Q: What is the target, and how does the starting design sit on it?

A: The target is an ABM domain-containing protein from an Acidobacteriota bacterium.

Target sequence: MVIIGRDARGASKQIQLPDLLAYTSCGARLGSSSVPPMHGEGNMYVRLCEFLVRAGSQEEFARIYGSDGDWAVLFRRSREFCGTELLRDVETPRRYVTIDRWVSQAAWDSFLKNFGEEYRTLDVACERLNEEEPPLGSFVTVDSGGR

Starting minibinder, 94 residues: SELAELFASLSREEQRELLEALRGNPAALRRLEEAVVERQNASRGGGPSPEERQKNFRLRKAARRMQDFAASGDESAIRFFAESAEEFIDIYNE

The two are predicted to dock like this:
């Protein structure tokens, strides 16, 4: 795959790309299911985030990331935010996990659209509190019916 | 990896154009993040230094902000994506 780039002088040149864009996992060629949600409550969207908090910053981190902290206050500007929970690893005291619950992925996307500047500003301000933020992922809840 | 080697060979302007071409494709942006950070992690048996670990952390944060704003065609999201891409490029080229 080739893309047209510009050098420092603005001249065009071809850039050979690996097969990155040939990857088709982003193609939802089939809607995930043609069956509507049977319960309406079984498909919450849950975001898990992991943090290794910098020594000396744990108290401040907990105030900001806790269930009533700055993140929760910001997220509550969306009526579709369902809450956050902050967990601390019992064996690695500087390791924390947040559990952020949303009615749907669309709710999360709408929050970012409506409050993206506030989100980015807080995220940047919080970088100094952490040594690492390994990815965990995003999930949907699965009810007892598997739907 | 090929993606990491390609990115390393690009000028800043080329890096910007590549990242903008990947806007709308969060999965591709995540693959780029992973490739770049893995390349920064030297496989010399000692693991990354504290400075390298901090640089990797900053790269990941900027990449995650790019991914967060990549899917929206909204004017604000496009601006936030571009700002995050500039941060990524600046950190990468330190």
């Amino acid at each position: 795959m080739v893309i047209i780039g510009r050098d420092a002088r603005g001249a065009s040149k071809q850039i050979q790309l690996p097969d990155l864009l040939a990857y088709t996992s982003c193609g939802a060629r089939l809607g995930s299911s043609s069956v509507p949600p049977m319960h309406g409550e079984g498909n919450m969207y849950v975001r898990l985030c992991e943090f290794l908090v910098r020594a000396g910053s744990q108290e401040e981190f907990a105030r900001i990331y806790g269930s009533d902290g700055d993140w929760a206050v910001l997220f509550r500007r969306s009526r579709e935010f369902c809450g956050t929970e902050l967990l601390r690893d019992v064996e690695t005291p500087r390791r924390y996990v947040t559990i952020d619950r949303w009615v749907s992925q669309a709710a999360w996307d709408s929050f970012l659209k409506n409050f993206g500047e506030e989100y980015r500003t807080l995220d940047v301000a919080c970088e100094r509190l952490n040594e690492e933020e390994p990815p965990l992922g995003s999930f949907v809840t699965v009810d007892s019916g598997g739907r | 990896s090929e993606l990491a080697e390609l990115f390393a060979s690009l000028s800043r302007e080329e890096q910007r154009e590549l990242l903008e071409a990947l806007r709308g494709n969060p999965a591709a942006l995540r693959r780029l993040e992973e490739a770049v950070v893995e390349r920064q992690n030297a496989s010399r048996g000692g693991g990354p230094s504290p400075e390298e670990r901090q640089k990797n952390f900053r790269l990941r944060k900027a990449a995650r902000r790019m991914q967060d704003f990549a899917a929206s065609g909204d004017e604000s999201a496009i601006r936030f994506f571009a700002e995050s891409a500039e941060e990524f490029i600046d950190i990468y080229n330190e």

All structures and binding effects here are model predictions, not experimental findings. The binder's first two helices rest against the target's Lys13 to Leu20 stretch. Its fourth and fifth helices meet the helical surface from target Leu112 to Glu127, with the fourth also reaching the acidic loop through Glu133.

Q: Binder Glu14 forms a salt bridge with target Lys13, and Leu18 touches target Leu17. Does the E14Y+L18Y mutant hold on as well as before?

A: No, it is predicted to hold less well. Tyr14 hydrogen-bonds to the backbone of target Ile4, and Tyr18 meets Leu17 and Leu20. Losing the salt bridge may outweigh these gains, though either mutation could be responsible.

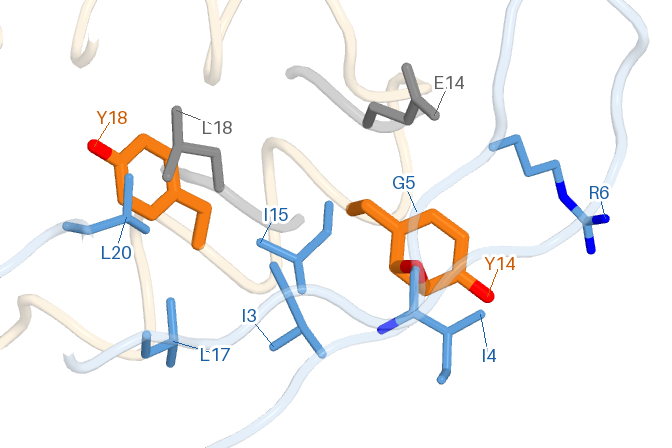
E14Y+L18Y near target Ile4, Arg6, Leu17 and Leu20, with old side chains gray, new ones orange and target residues blue. The close-ups each come from a single predicted structure, whose polar contacts are dashed; a bond that most other predictions lack is treated as absent in the text.

Q: Asp68, in the binder's fourth helix, hydrogen-bonds to target Tyr119. How would D68L change the interaction?

A: It is predicted to strengthen it, so this becomes the incumbent, the design to beat. Leu68 nestles against target Leu112 and Tyr119, a greasy patch that probably suits a hydrocarbon better than a charge.

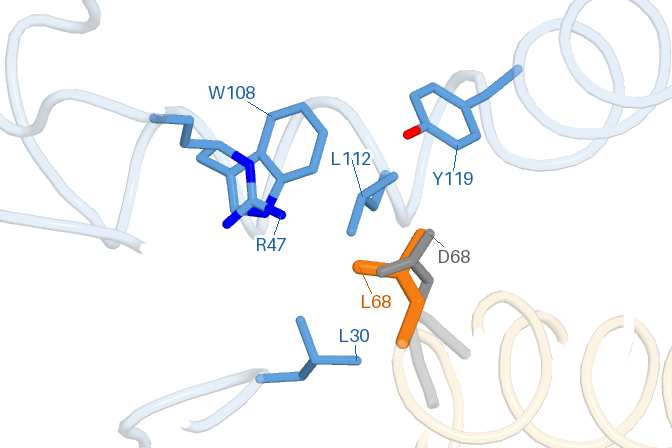
D68L near target Trp108, Leu112 and Tyr119.

Q: Binder Glu2 and Glu13 only graze target Pro18 and Arg6, respectively. What happens to binding with E2R+E13D?

A: It likely stays put, and the incumbent remains. The pose shifts, but neither new residue makes lasting contact, suggesting both are peripheral.

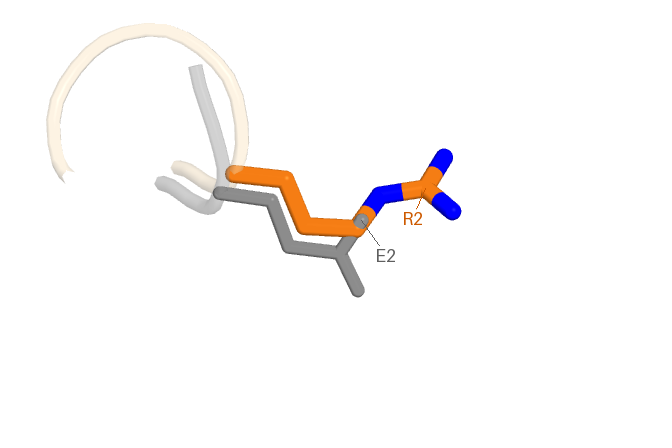
E2R, with no target residue close enough to draw.

Q: Ser76, in the binder's fifth helix, brushes target Lys113. Does S76D enhance binding?

A: No, predicted binding is about the same, so it is not kept. Despite their opposite charges, Asp76 forms no stable pair with the lysine.

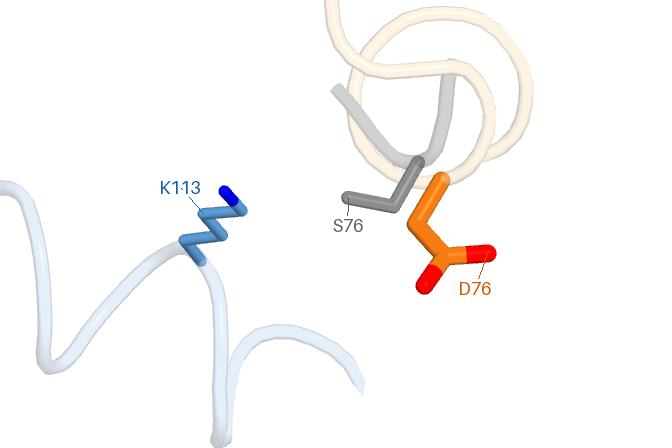
S76D beside target Lys113.

Q: Phe57, in the fourth helix, lies across target Glu127 and Asn130 through Glu133. Should F57A be avoided?

A: Yes, predicted binding drops. Ala57 reaches only Asn130 and Glu132. Binder Arg53 gains a salt bridge to Glu131, but apparently cannot replace the ring's broad coverage.

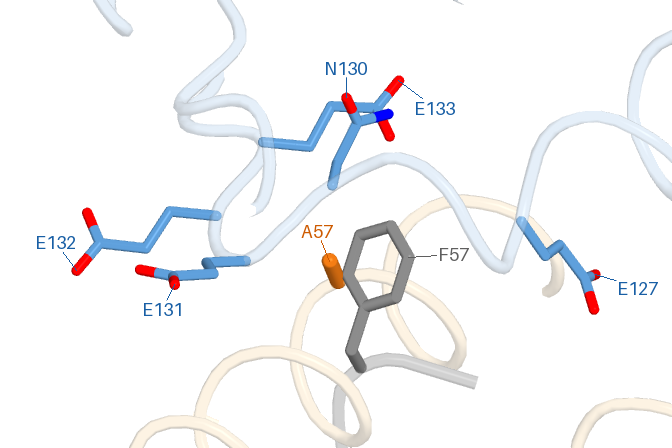
F57A against target Glu127 and Asn130 through Glu133.

Q: Binder Arg58 skims target Glu127, and Phe69 rests on target Gly116. Does R58F+F69H hold on as well as the incumbent?

A: No, it is predicted to hold far less well. No reliable bound arrangement emerges, so contacts cannot explain the loss or assign it to either mutation.

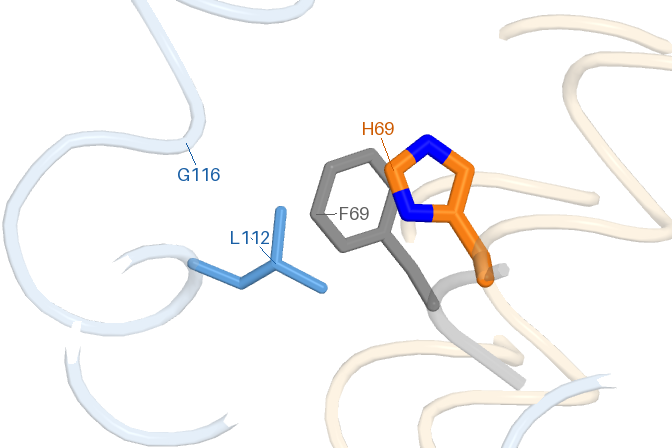
F69H, overlaid on the earlier pose, near target Leu112 and Gly116.

Q: Leu29, in the third helix, has no regular target contact, while Phe80, in the fifth, covers target Gly116 and Glu117. How would L29I+F80D change the interaction?

A: It is predicted to strengthen it greatly, and both mutations join the incumbent. Asp80 still touches Gly116 and takes over binder Glu83's salt bridge to target Arg120, which Phe69 now also contacts. Ile29 stays off the interface, so Asp80 is the likelier cause, but neither is tested alone.

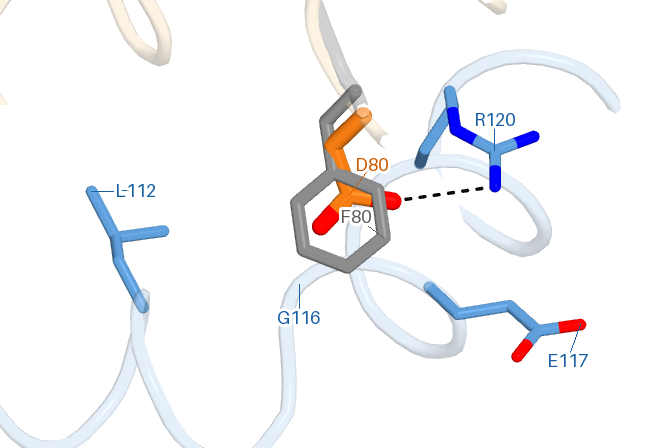
F80D near target Gly116, Glu117 and Arg120.

Q: Binder Arg64 hydrogen-bonds to the backbone of target Glu133, and Phe69 lies on target Gly116 and Arg120. What happens with R64A+F69Q?

A: Predicted binding falls sharply. Neither replacement keeps hold of the target, and binder Asp74 loses its salt bridge to Lys113. Either mutation could account for the fall.

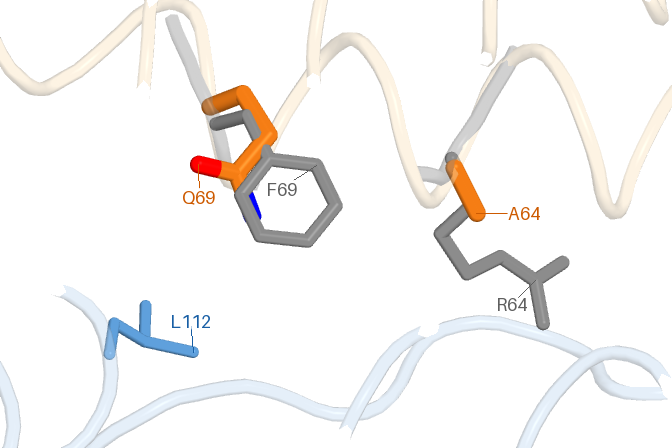
R64A+F69Q, with target Leu112 drawn.

Q: Ser43, in the third helix, has no sustained target contact. Does S43Q enhance binding?

A: No, predicted binding is essentially unaltered. Gln43 also stays clear of the target, and the incumbent stands.

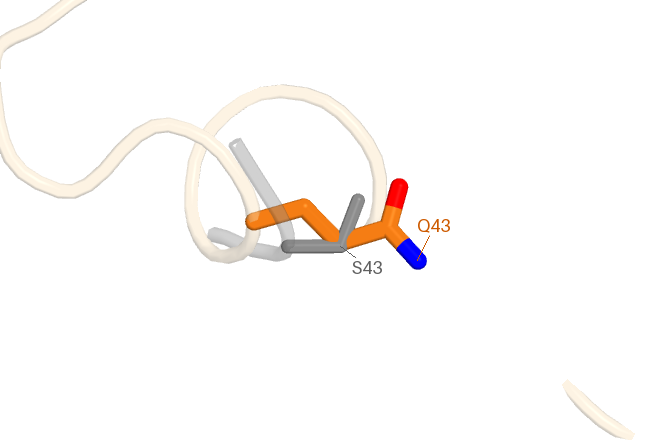
S43Q, with no target residue within drawing range.

Q: Should F69L, replacing the binder's ring over target Gly116 and Arg120, be avoided?

A: Yes, predicted binding drops steeply. Leu69 hardly reaches Gly116, and binder Asp80 loses its bridge to Arg120. Glycine leaves a helix surface open, and a broad, flat, nonpolar ring probably covers it best. That would also fit the histidine and glutamine mutants.

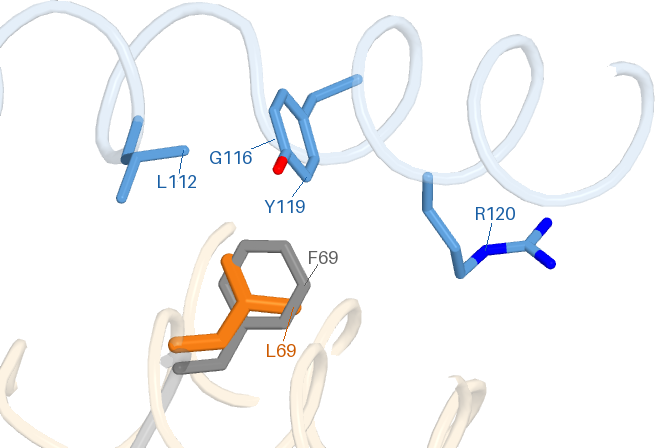
F69L near target Leu112, Gly116, Tyr119 and Arg120.

Q: Lys61, in the fourth helix, forms salt bridges with target Asp123 and Glu133 and leans on Glu127. Does K61N hold on as well?

A: No, it is predicted to hold much less well. Asn61 hydrogen-bonds to Asp123 and Glu127 but misses Glu133. A short, neutral side chain seems a poor match for this acidic cluster.

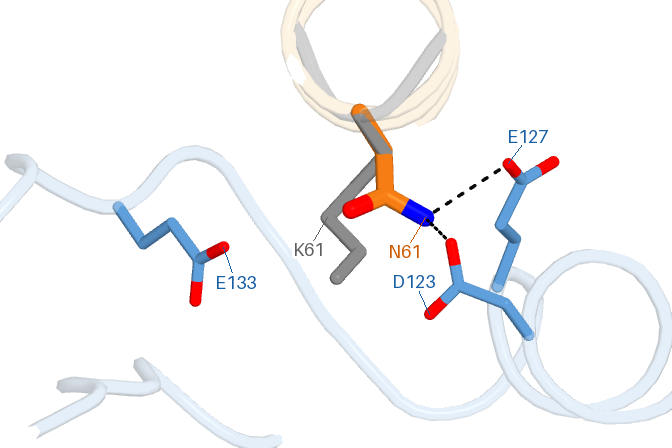
K61N among target Asp123, Glu127 and Glu133.

Q: Binder Phe57 spans target Glu127 and the acidic loop, while Asp74, in a binder loop, pairs with target Lys113. How would F57W+D74E change the interaction?

A: It is predicted to weaken it greatly. Glu74 keeps the salt bridge, whereas Trp57 touches Glu131 through Glu133 but loses Glu127 and Asn130. The larger ring may fit badly, though its effect is not isolated.

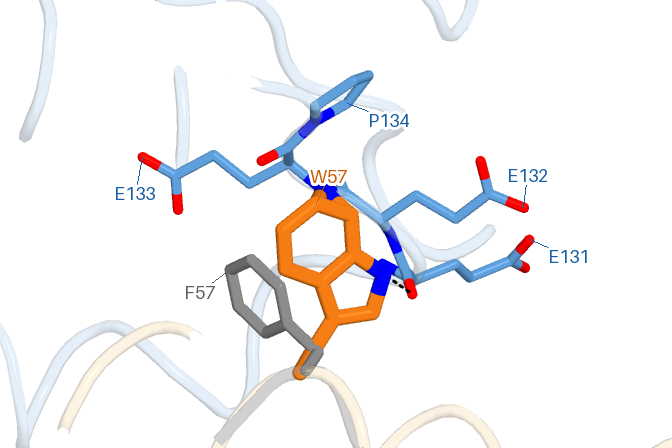
F57W beside target Glu131 through Pro134.

Q: What happens with K61R, at the binder lysine linking target Asp123 and Glu133?

A: Binding likely goes down. Arg61 keeps those salt bridges and adds one to Glu127, while binder Arg65 loses its own to Glu127. The arginines may compete, but the contacts do not fully explain the drop.

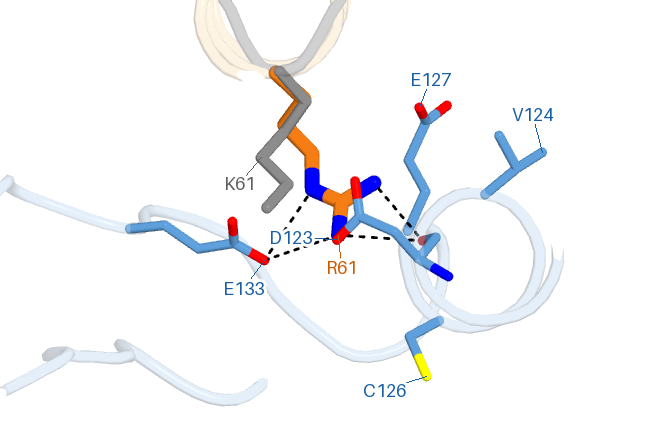
K61R near target Asp123, Glu127 and Glu133.

Q: Arg65, in the fourth helix, pairs with target Asp123 and Glu127 and touches Arg120. Does R65Y enhance binding?

A: No, it greatly reduces predicted binding, and the mutant finds no dependable placement. Presumably those acids need a positive partner that tyrosine cannot supply.

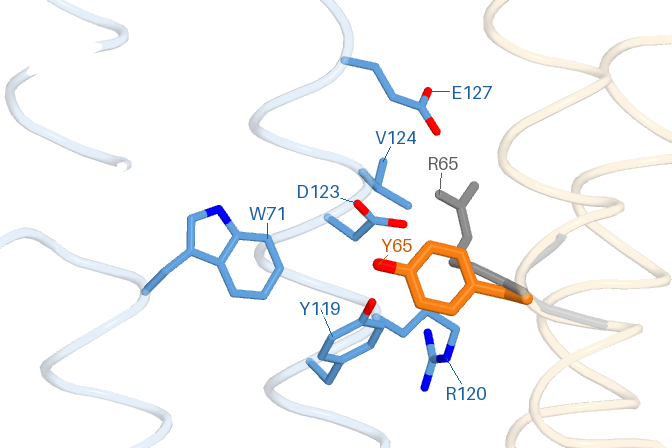
R65Y, overlaid on the earlier pose, near target Arg120, Asp123 and Glu127.

Q: Glu83, in the fifth helix, rests against target Arg120. Should E83K be avoided?

A: No, it boosts predicted binding and joins the incumbent. Lys83 forms a salt bridge with target Glu117. This apparently outweighs both sitting near the positive Arg120 and losing binder Asp80's bridge to it.

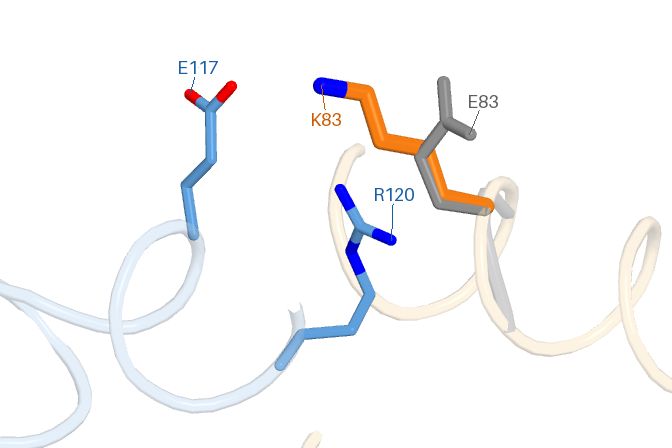
E83K near target Glu117 and Arg120.

Q: Binder Ser76 now hydrogen-bonds to the backbone of target Lys113, while Tyr92, in the same helix, is off the interface. Does S76N+Y92Q hold on as well?

A: Yes, about as well in the prediction, so the incumbent stays. Asn76 preserves the hydrogen bond and Gln92 remains uninvolved. The pose shifts and binder Asp74 loses its Lys113 bridge, with little apparent cost.

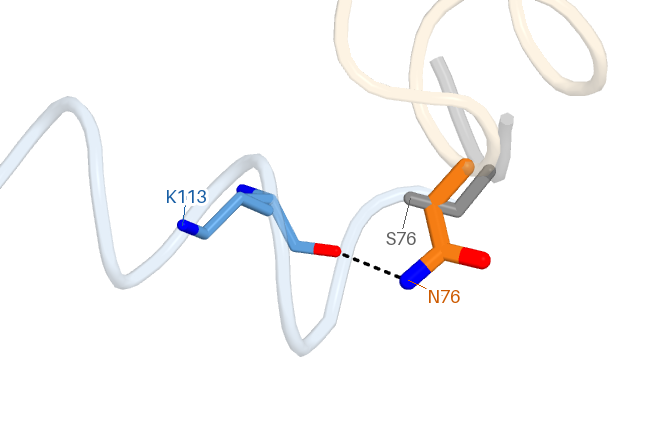
S76N beside target Lys113.

Q: Ala77, in the fifth helix, makes no persistent target contact. How would A77S change the interaction?

A: It likely wouldn't, and it is not retained. Ser77 just grazes target Lys113, binder Glu87 settles against Arg120, and Asp74's bridge again disappears, suggesting that bridge is dispensable.

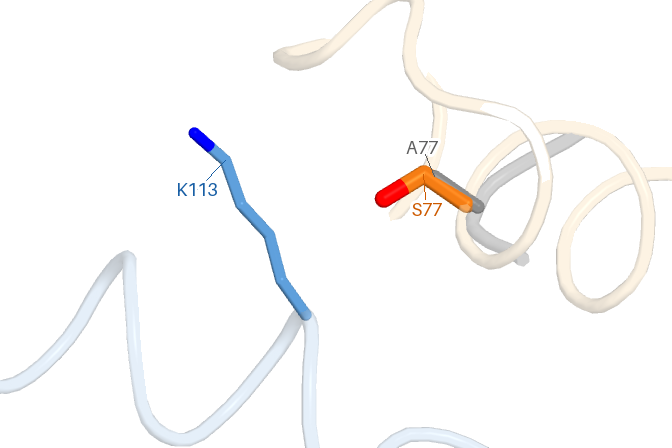
A77S near target Lys113.

Q: Binder Ser43 still sits clear of the target. What happens with S43Q on the present incumbent?

A: Binding likely stays put, so the serine remains. Gln43 again finds no partner on the target.

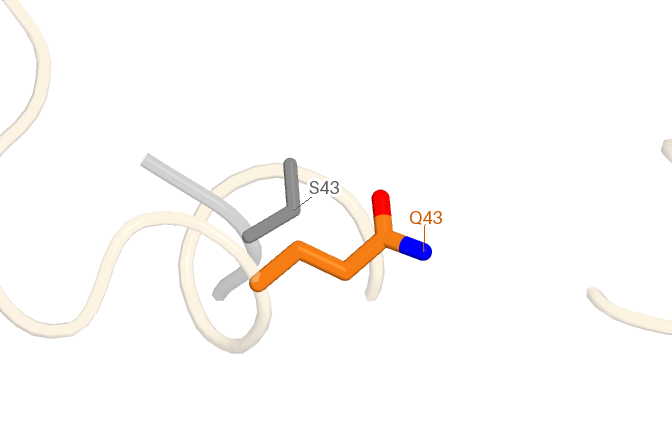
S43Q, with no target residue near enough to show.

Q: Which design comes out best overall?

A: The one carrying L29I+D68L+F80D+E83K. It is predicted to bind far better than the start, with a confidently modelled interface.

Final sequence: SELAELFASLSREEQRELLEALRGNPAAIRRLEEAVVERQNASRGGGPSPEERQKNFRLRKAARRMQLFAASGDESAIRDFAKSAEEFIDIYNE

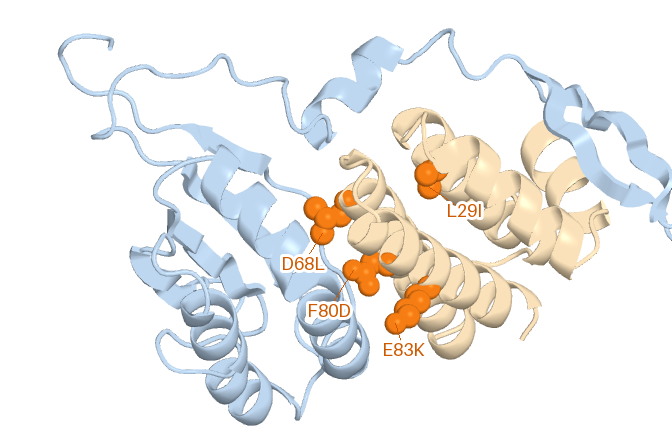
The final complex, with the target pale blue, the binder pale orange and side chains that differ from the start as orange spheres.

Q: What does this target want from a binder?

A: The predictions favor a fourth helix that combines positive charge with well-fitted nonpolar groups. Binder Lys61 and Arg65 serve the acidic cluster of target Asp123, Glu127 and Glu133. Phe57 covers the acidic loop, Leu68 meets target Leu112 and Tyr119, and Phe69 lies over Gly116 and Arg120.

On the fifth helix, they favor lysine at 83 for target Glu117 and, less certainly, aspartate at 80, which arrives together with Ile29. The mutations tried at binder positions 2, 13, 43, 76, 77 and 92 make little predicted difference.

The predictions argue against shrinking Phe57, removing the charge at 61 or 65, and putting tyrosines at both 14 and 18. Even the conservative-looking K61R and F69L are predicted to cost binding, so side-chain shape appears to matter alongside charge and hydrophobicity.